# Designing a minibinder for a rubrerythrin domain protein

The target is a rubrerythrin diiron-binding domain-containing protein from a Cloacimonadota bacterium.

Target sequence: MSKISPAVVEAIKIAIQMEKDGRRFYEECVKKTENQLGKKMFESLARDEIGHLHTFQKMFDTLIGTEQWKELAQGSPNVGKVPIFEGRTNKKVEVNQSDIDALRIGMESERKGIELYKKAAGEVKDPMAKKIFTKIIEEEEYHYDLLKAQFDYLTKSGFWFDVAEFRMDAKY

Starting binder sequence: SEEEKRRAREYLRKLAREVIEFVREKAPGASSEEEIYRAMYDAPPYSVFDAWVKIYARKLGPEVVEEVVKEFLEELLR

Structure prediction before any mutation:
Amino acid sequence: MSKISPAVVEAIKIAIQMEKDGRRFYEECVKKTENQLGKKMFESLARDEIGHLHTFQKMFDTLIGTEQWKELAQGSPNVGKVPIFEGRTNKKVEVNQSDIDALRIGMESERKGIELYKKAAGEVKDPMAKKIFTKIIEEEEYHYDLLKAQFDYLTKSGFWFDVAEFRMDAKY
Amino acid sequence: SEEEKRRAREYLRKLAREVIEFVREKAPGASSEEEIYRAMYDAPPYSVFDAWVKIYARKLGPEVVEEVVKEFLEELLR
Repeated sequence: MSKISPAVVEAIKIAIQMEKDGRRFYEECVKKTENQLGKKMFESLARDEIGHLHTFQKMFDTLIGTEQWKELAQGSPNVGKVPIFEGRTNKKVEVNQSDIDALRIGMESERKGIELYKKAAGEVKDPMAKKIFTKIIEEEEYHYDLLKAQFDYLTKSGFWFDVAEFRMDAKY
Repeated sequence: SEEEKRRAREYLRKLAREVIEFVREKAPGASSEEEIYRAMYDAPPYSVFDAWVKIYARKLGPEVVEEVVKEFLEELLR
């Protein structure tokens, strides 16, 4: 028996889709980016999105029960009817643009995801779900800061910086 | 861990030196805070420094970065 509102269920479905779209976007960036340091950065971002996707899927299964909510887990979320998700729709994954454009698109996507997850965290009542959203928000803020640092460095110097030099050993 | 905090400070101090060197090389006559900050914001390593100050503060606590940021600003504006 679920104790969460339909709006929160829909929010988690949208989060799952956004993580899928984000993973796909960064995987395409890996393919299209020629610079090895750029590939390394986008690979790490794609890997983090996989972790987020698994976390949200586990949270979804745990909070709503698998049998009672199977139909809600199917299909694309109705983004237009869930107010906390108005800002983020990845209608297309377009990575045939320049490296600068890929970084800019990534930054905007992360910023919108942060806004979305903050609203969701404020609305969920379950303490574990709130903690999970908060942790993922922190990781999305890291992604935004990383993308912005790379965007600024690349536009000012013409070179990529090596993200791995500064990354904490807290991940897989 | 204390090891992670020590490494974080070490990396930030390295970046801070690069920023200061850039500012002194590109704007040697800058004397006002506005002129100095403008040069700092144009420095490519500042983008990395600023990002990692935020990242380390979130992951390890703000106290990890406070002394490094203070040292940086004092040296930058000296």

Every structure and outcome here is computed, and none comes from a laboratory measurement.

## Helix 3 and the helix 1 flank

The binder's Trp52 touches target Leu146, Phe161 and Phe166 and hydrogen-bonds to the Phe166 backbone. How would predicted binding shift with phenylalanine in its place?

It would probably strengthen, and the mutation is kept. Phe52 holds Leu146 and Phe166 without the hydrogen bond, while binder Tyr11 gains target Met168 and binder Leu15 gains Phe161. The smaller ring may let helix 1 settle closer.

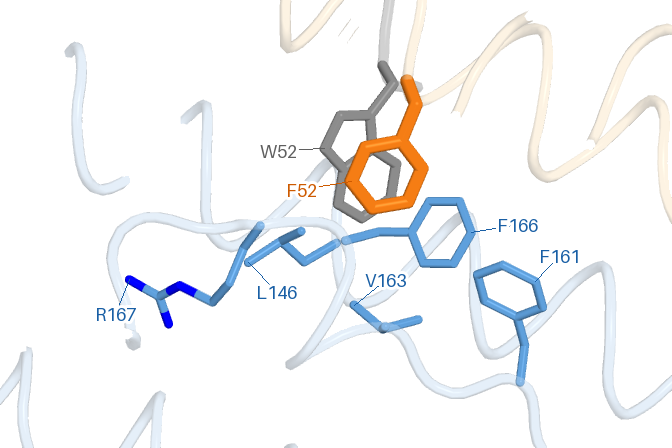
Phenylalanine (orange) in place of binder Trp52 (gray), with target Leu146, Phe161 and Phe166 (blue). Throughout, dashed lines are the polar contacts of just the one model drawn; the description keeps to bonds found in a majority of the models.

Binder Ile55 rests against target Tyr142, Asp145 and Leu146. Is any binding penalty predicted for asparagine in its place?

Yes, and Ile55 stays. Asn55 keeps Tyr142 and hydrogen-bonds to the target's Phe166 backbone, but the binder shifts and its Tyr11 loses Phe166 and Met168. A short polar side chain probably offers this spot too little nonpolar surface.

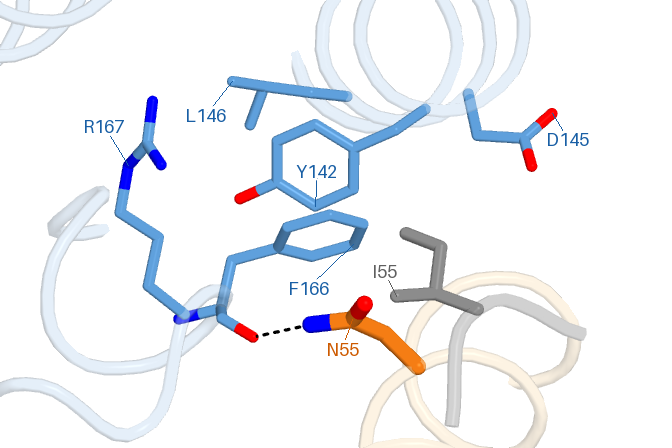
Asparagine in place of binder Ile55, with target Tyr142, Asp145, Leu146 and Phe166.

One design puts arginine in place of binder Lys14, alanine in place of Pro45, glutamate in place of Pro62 and phenylalanine in place of Leu77. Pro45 grazes target Tyr153, and the others have no lasting target contact. Does predicted affinity go up or down?

Up, and all four are carried forward. Arg14 forms a salt bridge with target Glu165 and touches Phe166, while the other positions' contacts are unchanged. That makes arginine a plausible contributor, though its effect is not isolated.

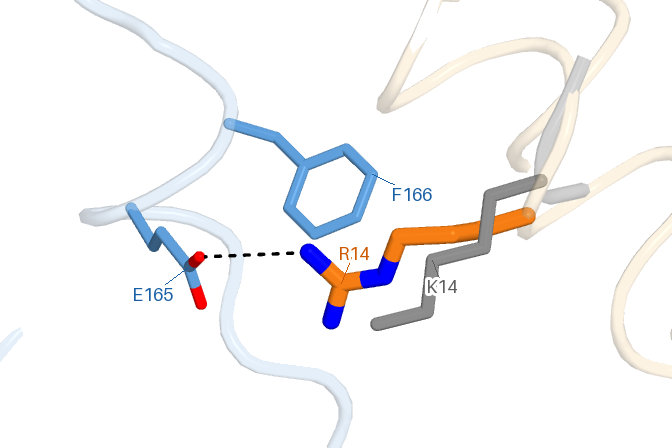
Arginine in place of binder Lys14, with target Glu165 and Phe166.

## The loop and the aromatic patch

Binder Pro44, in the loop before helix 3, nestles against target Tyr153, Lys156 and Ser157. True or false: methionine in its place changes predicted binding very little?

False; it deteriorates sharply, and the binder can no longer be placed reliably. Proline's ring restricts the backbone, so it may shape the loop in a way flexible methionine cannot.

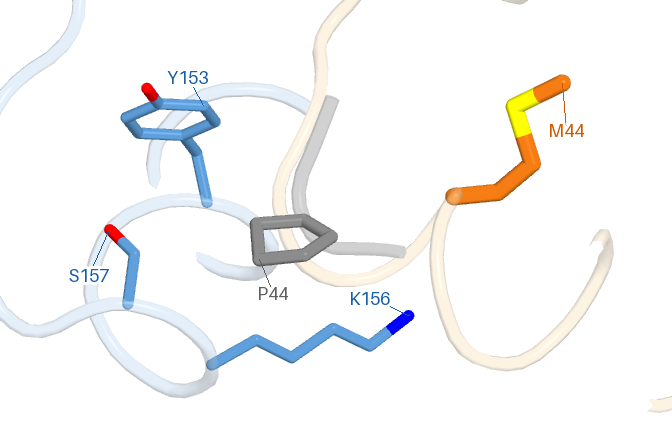
Methionine in place of binder Pro44, overlaid on the earlier pose with target Tyr153, Lys156 and Ser157.

How would predicted binding shift with serine in place of that same Pro44?

It would likely weaken greatly. Ser44 still touches target Tyr153 and Lys156 but loses Ser157. Being small is evidently not enough, which suggests that proline's rigid, nonpolar ring matters.

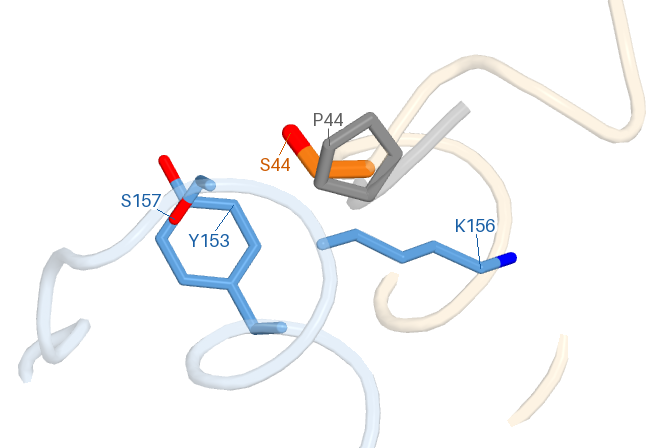
Serine in place of binder Pro44, with target Tyr153, Lys156 and Ser157.

Binder Tyr11 hydrogen-bonds to target Glu165 and lies against it, Phe166 and Met168. Is a binding penalty expected from phenylalanine in its place?

Yes, a large one. Phe11 touches target Phe161 and Phe166 but leaves Glu165 and Met168, and binder Arg14 loses its salt bridge. Tyrosine's hydroxyl probably helps hold this stretch of the target against helix 1.

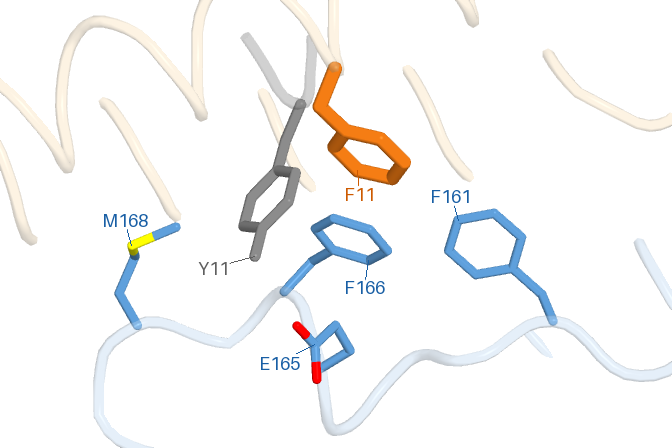
Phenylalanine in place of binder Tyr11, with target Phe161, Glu165, Phe166 and Met168.

Would tyrosine in place of binder Pro44, beside target Tyr153, Lys156 and Ser157, push predicted affinity up or down?

Far down, with no dependable bound arrangement. An aromatic ring might seem a good partner for Tyr153, but like methionine and serine, tyrosine lacks proline's backbone constraint. Pro44 stays.

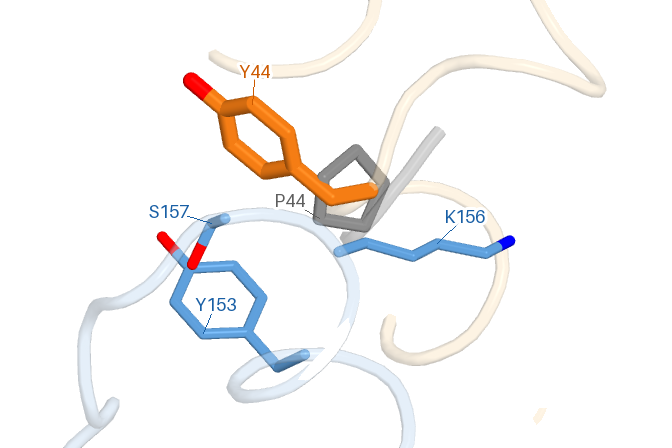
Tyrosine in place of binder Pro44, with target Tyr153, Lys156 and Ser157.

Consider tryptophan in place of each of binder Arg7, Val48 and Ile55, plus leucine in place of Ala51. On the target, Arg7 touches Met168; Val48 meets Ala149, Tyr153 and Phe161; Ile55 meets Tyr142; and Ala51 skims Asp145 and Ala149. True or false: predicted binding changes very little?

False; it deteriorates badly. Trp48 spreads to target Leu146, Gln150 and Val163, Leu51 meets Asp145 and Leu146, and Trp55 keeps Tyr142. However, Trp7 loses the target and binder Phe52 loses Leu146. The added bulk may crowd the interface, though no single mutation can be blamed.

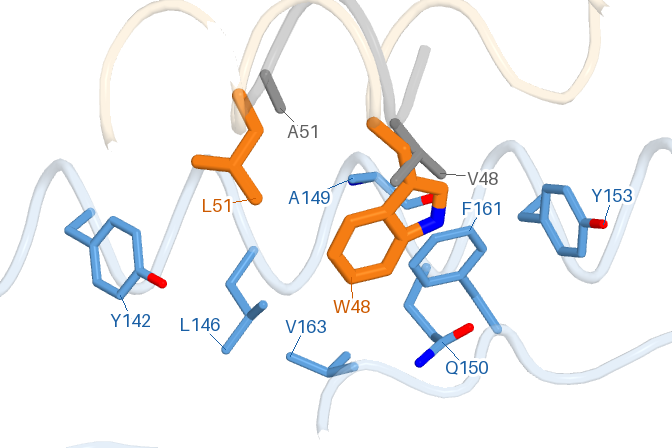
Tryptophan in place of binder Val48 and leucine in place of Ala51, with target Leu146, Ala149, Tyr153 and Phe161.

Take lysine in place of binder Glu4, serine in place of Asp42, threonine in place of Ser47 and tyrosine in place of Phe52. On the target, Glu4 grazes Met168, Asp42 grazes Lys156, Ser47 hydrogen-bonds to Asp152, and Phe52 touches Leu146 and Phe166. How would predicted binding shift?

It would likely weaken greatly. Thr47 lacks the Asp152 hydrogen bond, and Tyr52 leaves Phe166 and bonds to the target's Ala164 backbone. Binder Tyr11 also slips off Glu165 and Phe166, while Lys4 and Ser42 remain peripheral. A hydroxyl may be unwelcome in the oily patch around position 52, but the causes cannot be separated.

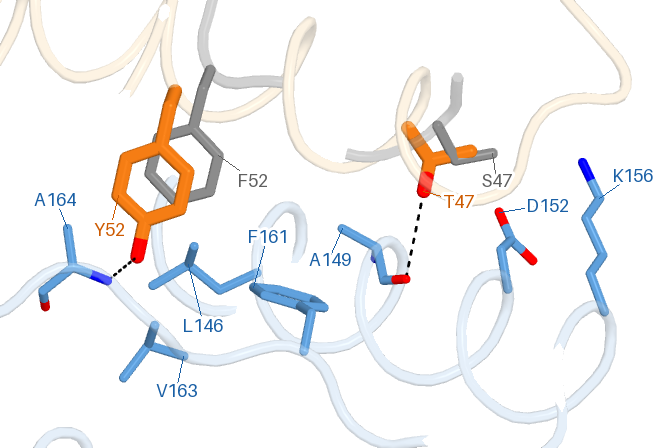
Tyrosine in place of binder Phe52 and threonine in place of Ser47, with target Leu146, Asp152, Phe161 and Ala164.

Binder Glu18 only brushes target Tyr153. Is any binding penalty predicted for methionine in its place?

None; it is a predicted gain, and Met18 joins the best design so far. It lies against target Tyr153 and Phe161, and binder Phe52 picks up Val163. A flexible nonpolar chain probably suits these aromatic rings better than a carboxylate does.

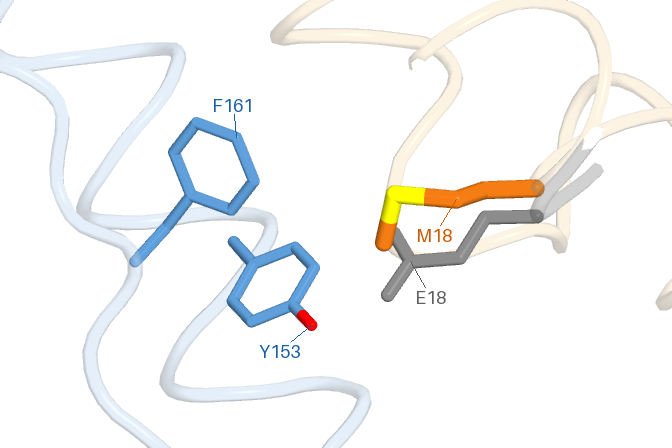
Methionine in place of binder Glu18, with target Tyr153 and Phe161.

Another design has lysine in place of binder Arg14, arginine in place of Lys26, leucine in place of Ala45 and phenylalanine in place of Tyr56. Arg14 pairs with target Glu165 and touches Phe166, Lys26 has no regular target partner, and Ala45 skims Tyr153. Tyr56 hydrogen-bonds to the Phe166 backbone and touches Met168. Does predicted affinity rise or fall?

It falls steeply. Lys14 keeps the salt bridge but not Phe166, Leu45 leans on Tyr153, and Arg26 stays clear. Phe56 touches Phe166 and Met168 without the hydrogen bond, and binder Tyr11 loses its bond to Glu165. Those lost bonds may explain the drop, though no mutation is tested alone.

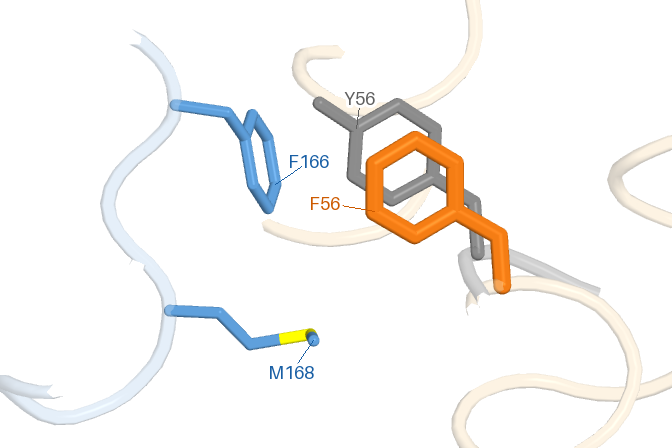
Phenylalanine in place of binder Tyr56, with target Phe166 and Met168.

## The acidic edge and the interface center

Binder Ile55 now touches target Tyr142 and Leu146. True or false: arginine in its place changes predicted binding very little?

False; it improves, and Arg55 is kept. It stays against Tyr142 and forms a salt bridge with target Glu139, while binder Arg58 gains Glu138. Unlike asparagine, arginine has a long stem to lay along the ring and a positive tip, which probably suits this acidic edge.

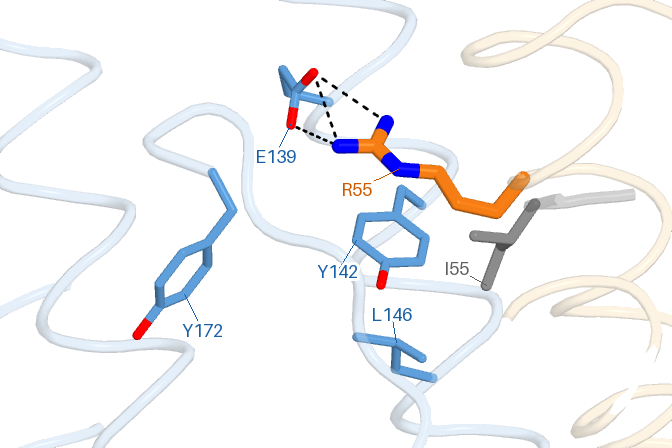
Arginine in place of binder Ile55, with target Glu139, Tyr142 and Leu146.

Binder Tyr11 still hydrogen-bonds to target Glu165 and touches Phe166 and Met168. How would predicted binding shift with histidine in its place?

It would likely weaken greatly, and the binder's position becomes uncertain. Histidine can donate a hydrogen bond, but it may be too short and polar to serve all of tyrosine's partners.

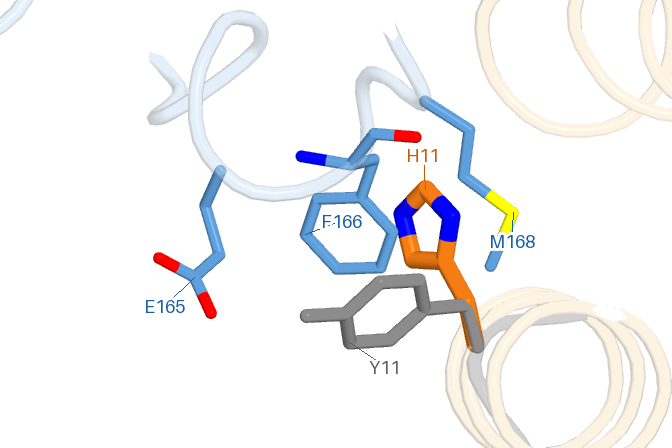
Histidine in place of binder Tyr11, overlaid on the earlier pose with target Glu165, Phe166 and Met168.

Binder Val48 sits against target Ala149 and Phe161. Is a binding penalty expected from serine in its place?

Yes, a heavy one, and no trustworthy complex emerges. Serine probably leaves a gap and puts a hydroxyl among nonpolar neighbors.

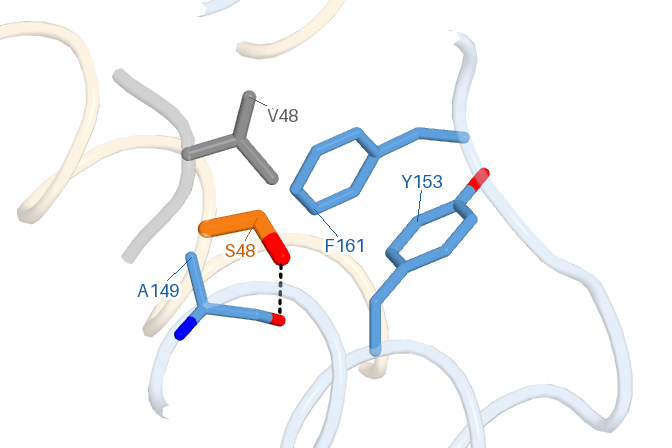
Serine in place of binder Val48, with target Ala149, Tyr153 and Phe161.

Consider aspartate in place of binder Ala43, lysine in place of Pro44, valine in place of Ala51 and methionine in place of Lys59. On the target, Ala43 grazes Lys156; Pro44 meets Tyr153, Lys156 and Ser157; Ala51 touches Asp145; and Lys59 lies near the like-charged Lys135. Is predicted affinity pushed up or down?

Far down, leaving the binder without a reliable placement. Losing Pro44 may be enough, given its single replacements, so the other mutations cannot be judged.

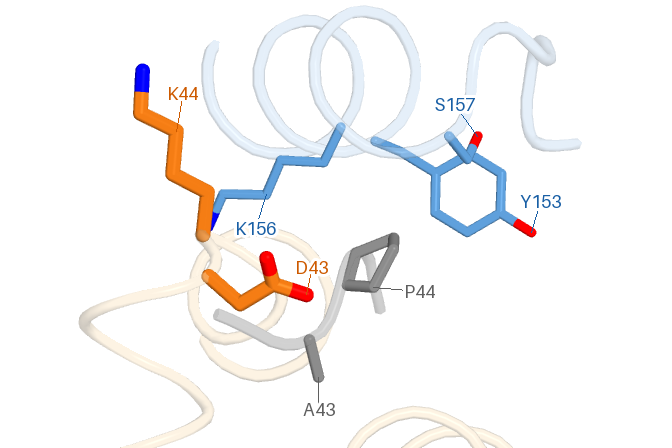
Lysine in place of binder Pro44 and aspartate in place of Ala43, overlaid on the earlier pose with target Tyr153, Lys156 and Ser157.

## Helix 1 and the target's tail

The best design so far carries Met18 and Arg55, with Tyr11 contacting target Glu165, Phe166 and Met168. True or false: in this setting, phenylalanine in place of Tyr11 changes predicted binding very little?

False; it again deteriorates sharply. Phe11 keeps only Phe166, and binder Phe52 loses target Leu146 and Arg167. The repeat supports a role for the hydroxyl.

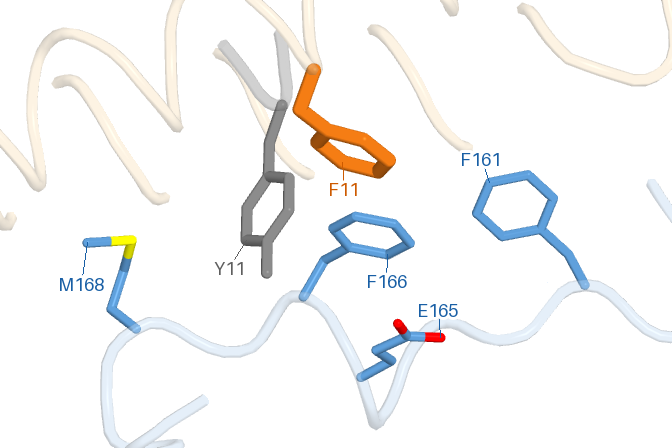
Phenylalanine in place of binder Tyr11, with target Phe161, Glu165, Phe166 and Met168.

Now take aspartate in place of that Tyr11, glutamine in place of Met18, asparagine in place of Asp42 and alanine in place of Leu60. Met18 lies against target Tyr153 and Phe161, while Asp42 and Leu60 graze Lys156 and Met168 respectively. How would predicted binding shift?

It would likely weaken greatly. The binder moves, with Asp11 turning to target Val163 and Ala164 and Gln18 hydrogen-bonding to Tyr153. Asn42 still grazes Lys156, Ala60 loses contact, and binder Leu15 leaves Phe161 and Phe166. The new polar bonds apparently cannot replace the lost packing, though individual blame is uncertain.

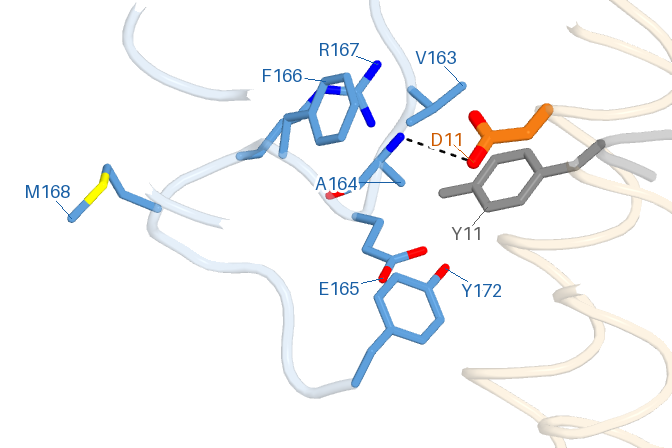
Aspartate in place of binder Tyr11, with target Val163, Ala164, Glu165 and Phe166.

Binder Glu4 just brushes target Met168. Is any binding penalty predicted for leucine in its place?

None, and no bonus either, so Glu4 stays. Leu4 also only brushes Met168, probably too peripheral to matter. Binder Tyr11 loses its hydrogen bond to target Glu165 as Arg14 gains a salt bridge there, which may compensate.

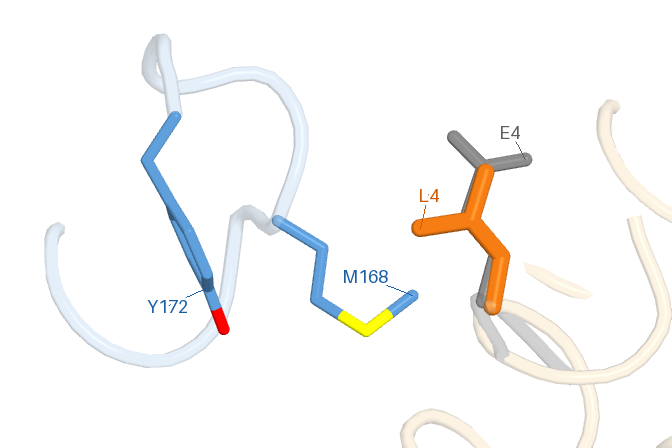
Leucine in place of binder Glu4, with target Met168 and Tyr172.

## What the target wants

The best design overall carries Arg14, Met18, Ala45, Phe52, Arg55, Glu62 and Phe77, and is predicted to bind far better than the start.

Final binder sequence: SEEEKRRAREYLRRLARMVIEFVREKAPGASSEEEIYRAMYDAPAYSVFDAFVKRYARKLGEEVVEEVVKEFLEELFR

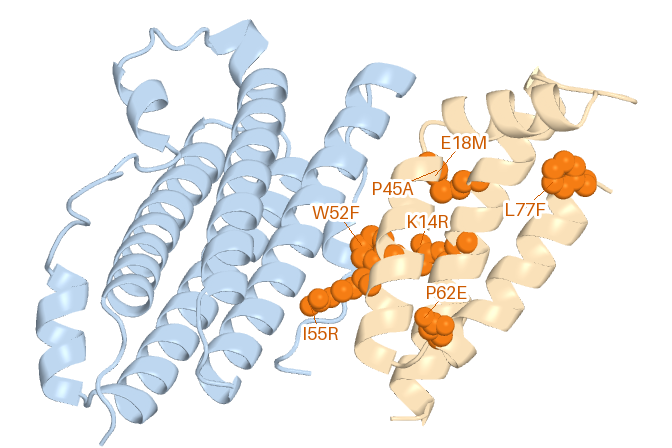
The final complex, with the target pale blue, the binder pale orange and the side chains that differ from the start as orange spheres.

The predictions favor a nonpolar center: binder Leu15, Met18, Val48 and Phe52 covering the target's Leu146, Ala149, Tyr153, Phe161 and Phe166. Phenylalanine is preferred to tryptophan at 52, and methionine to glutamate at 18.

Around that center, they favor proline at binder position 44 against target Tyr153, Lys156 and Ser157, tyrosine at 11 bonding to Glu165, and a long positive side chain at 55 reaching past Tyr142 to Glu139. Binder Ser47 and Tyr56 hydrogen-bond to target Asp152 and the Phe166 backbone, though neither is tested alone.

They disfavor replacing binder Pro44 or Tyr11, placing short polar residues at 48 or 55, and adding several bulky side chains at once. New contacts seem to help most when the existing ones largely stay in place.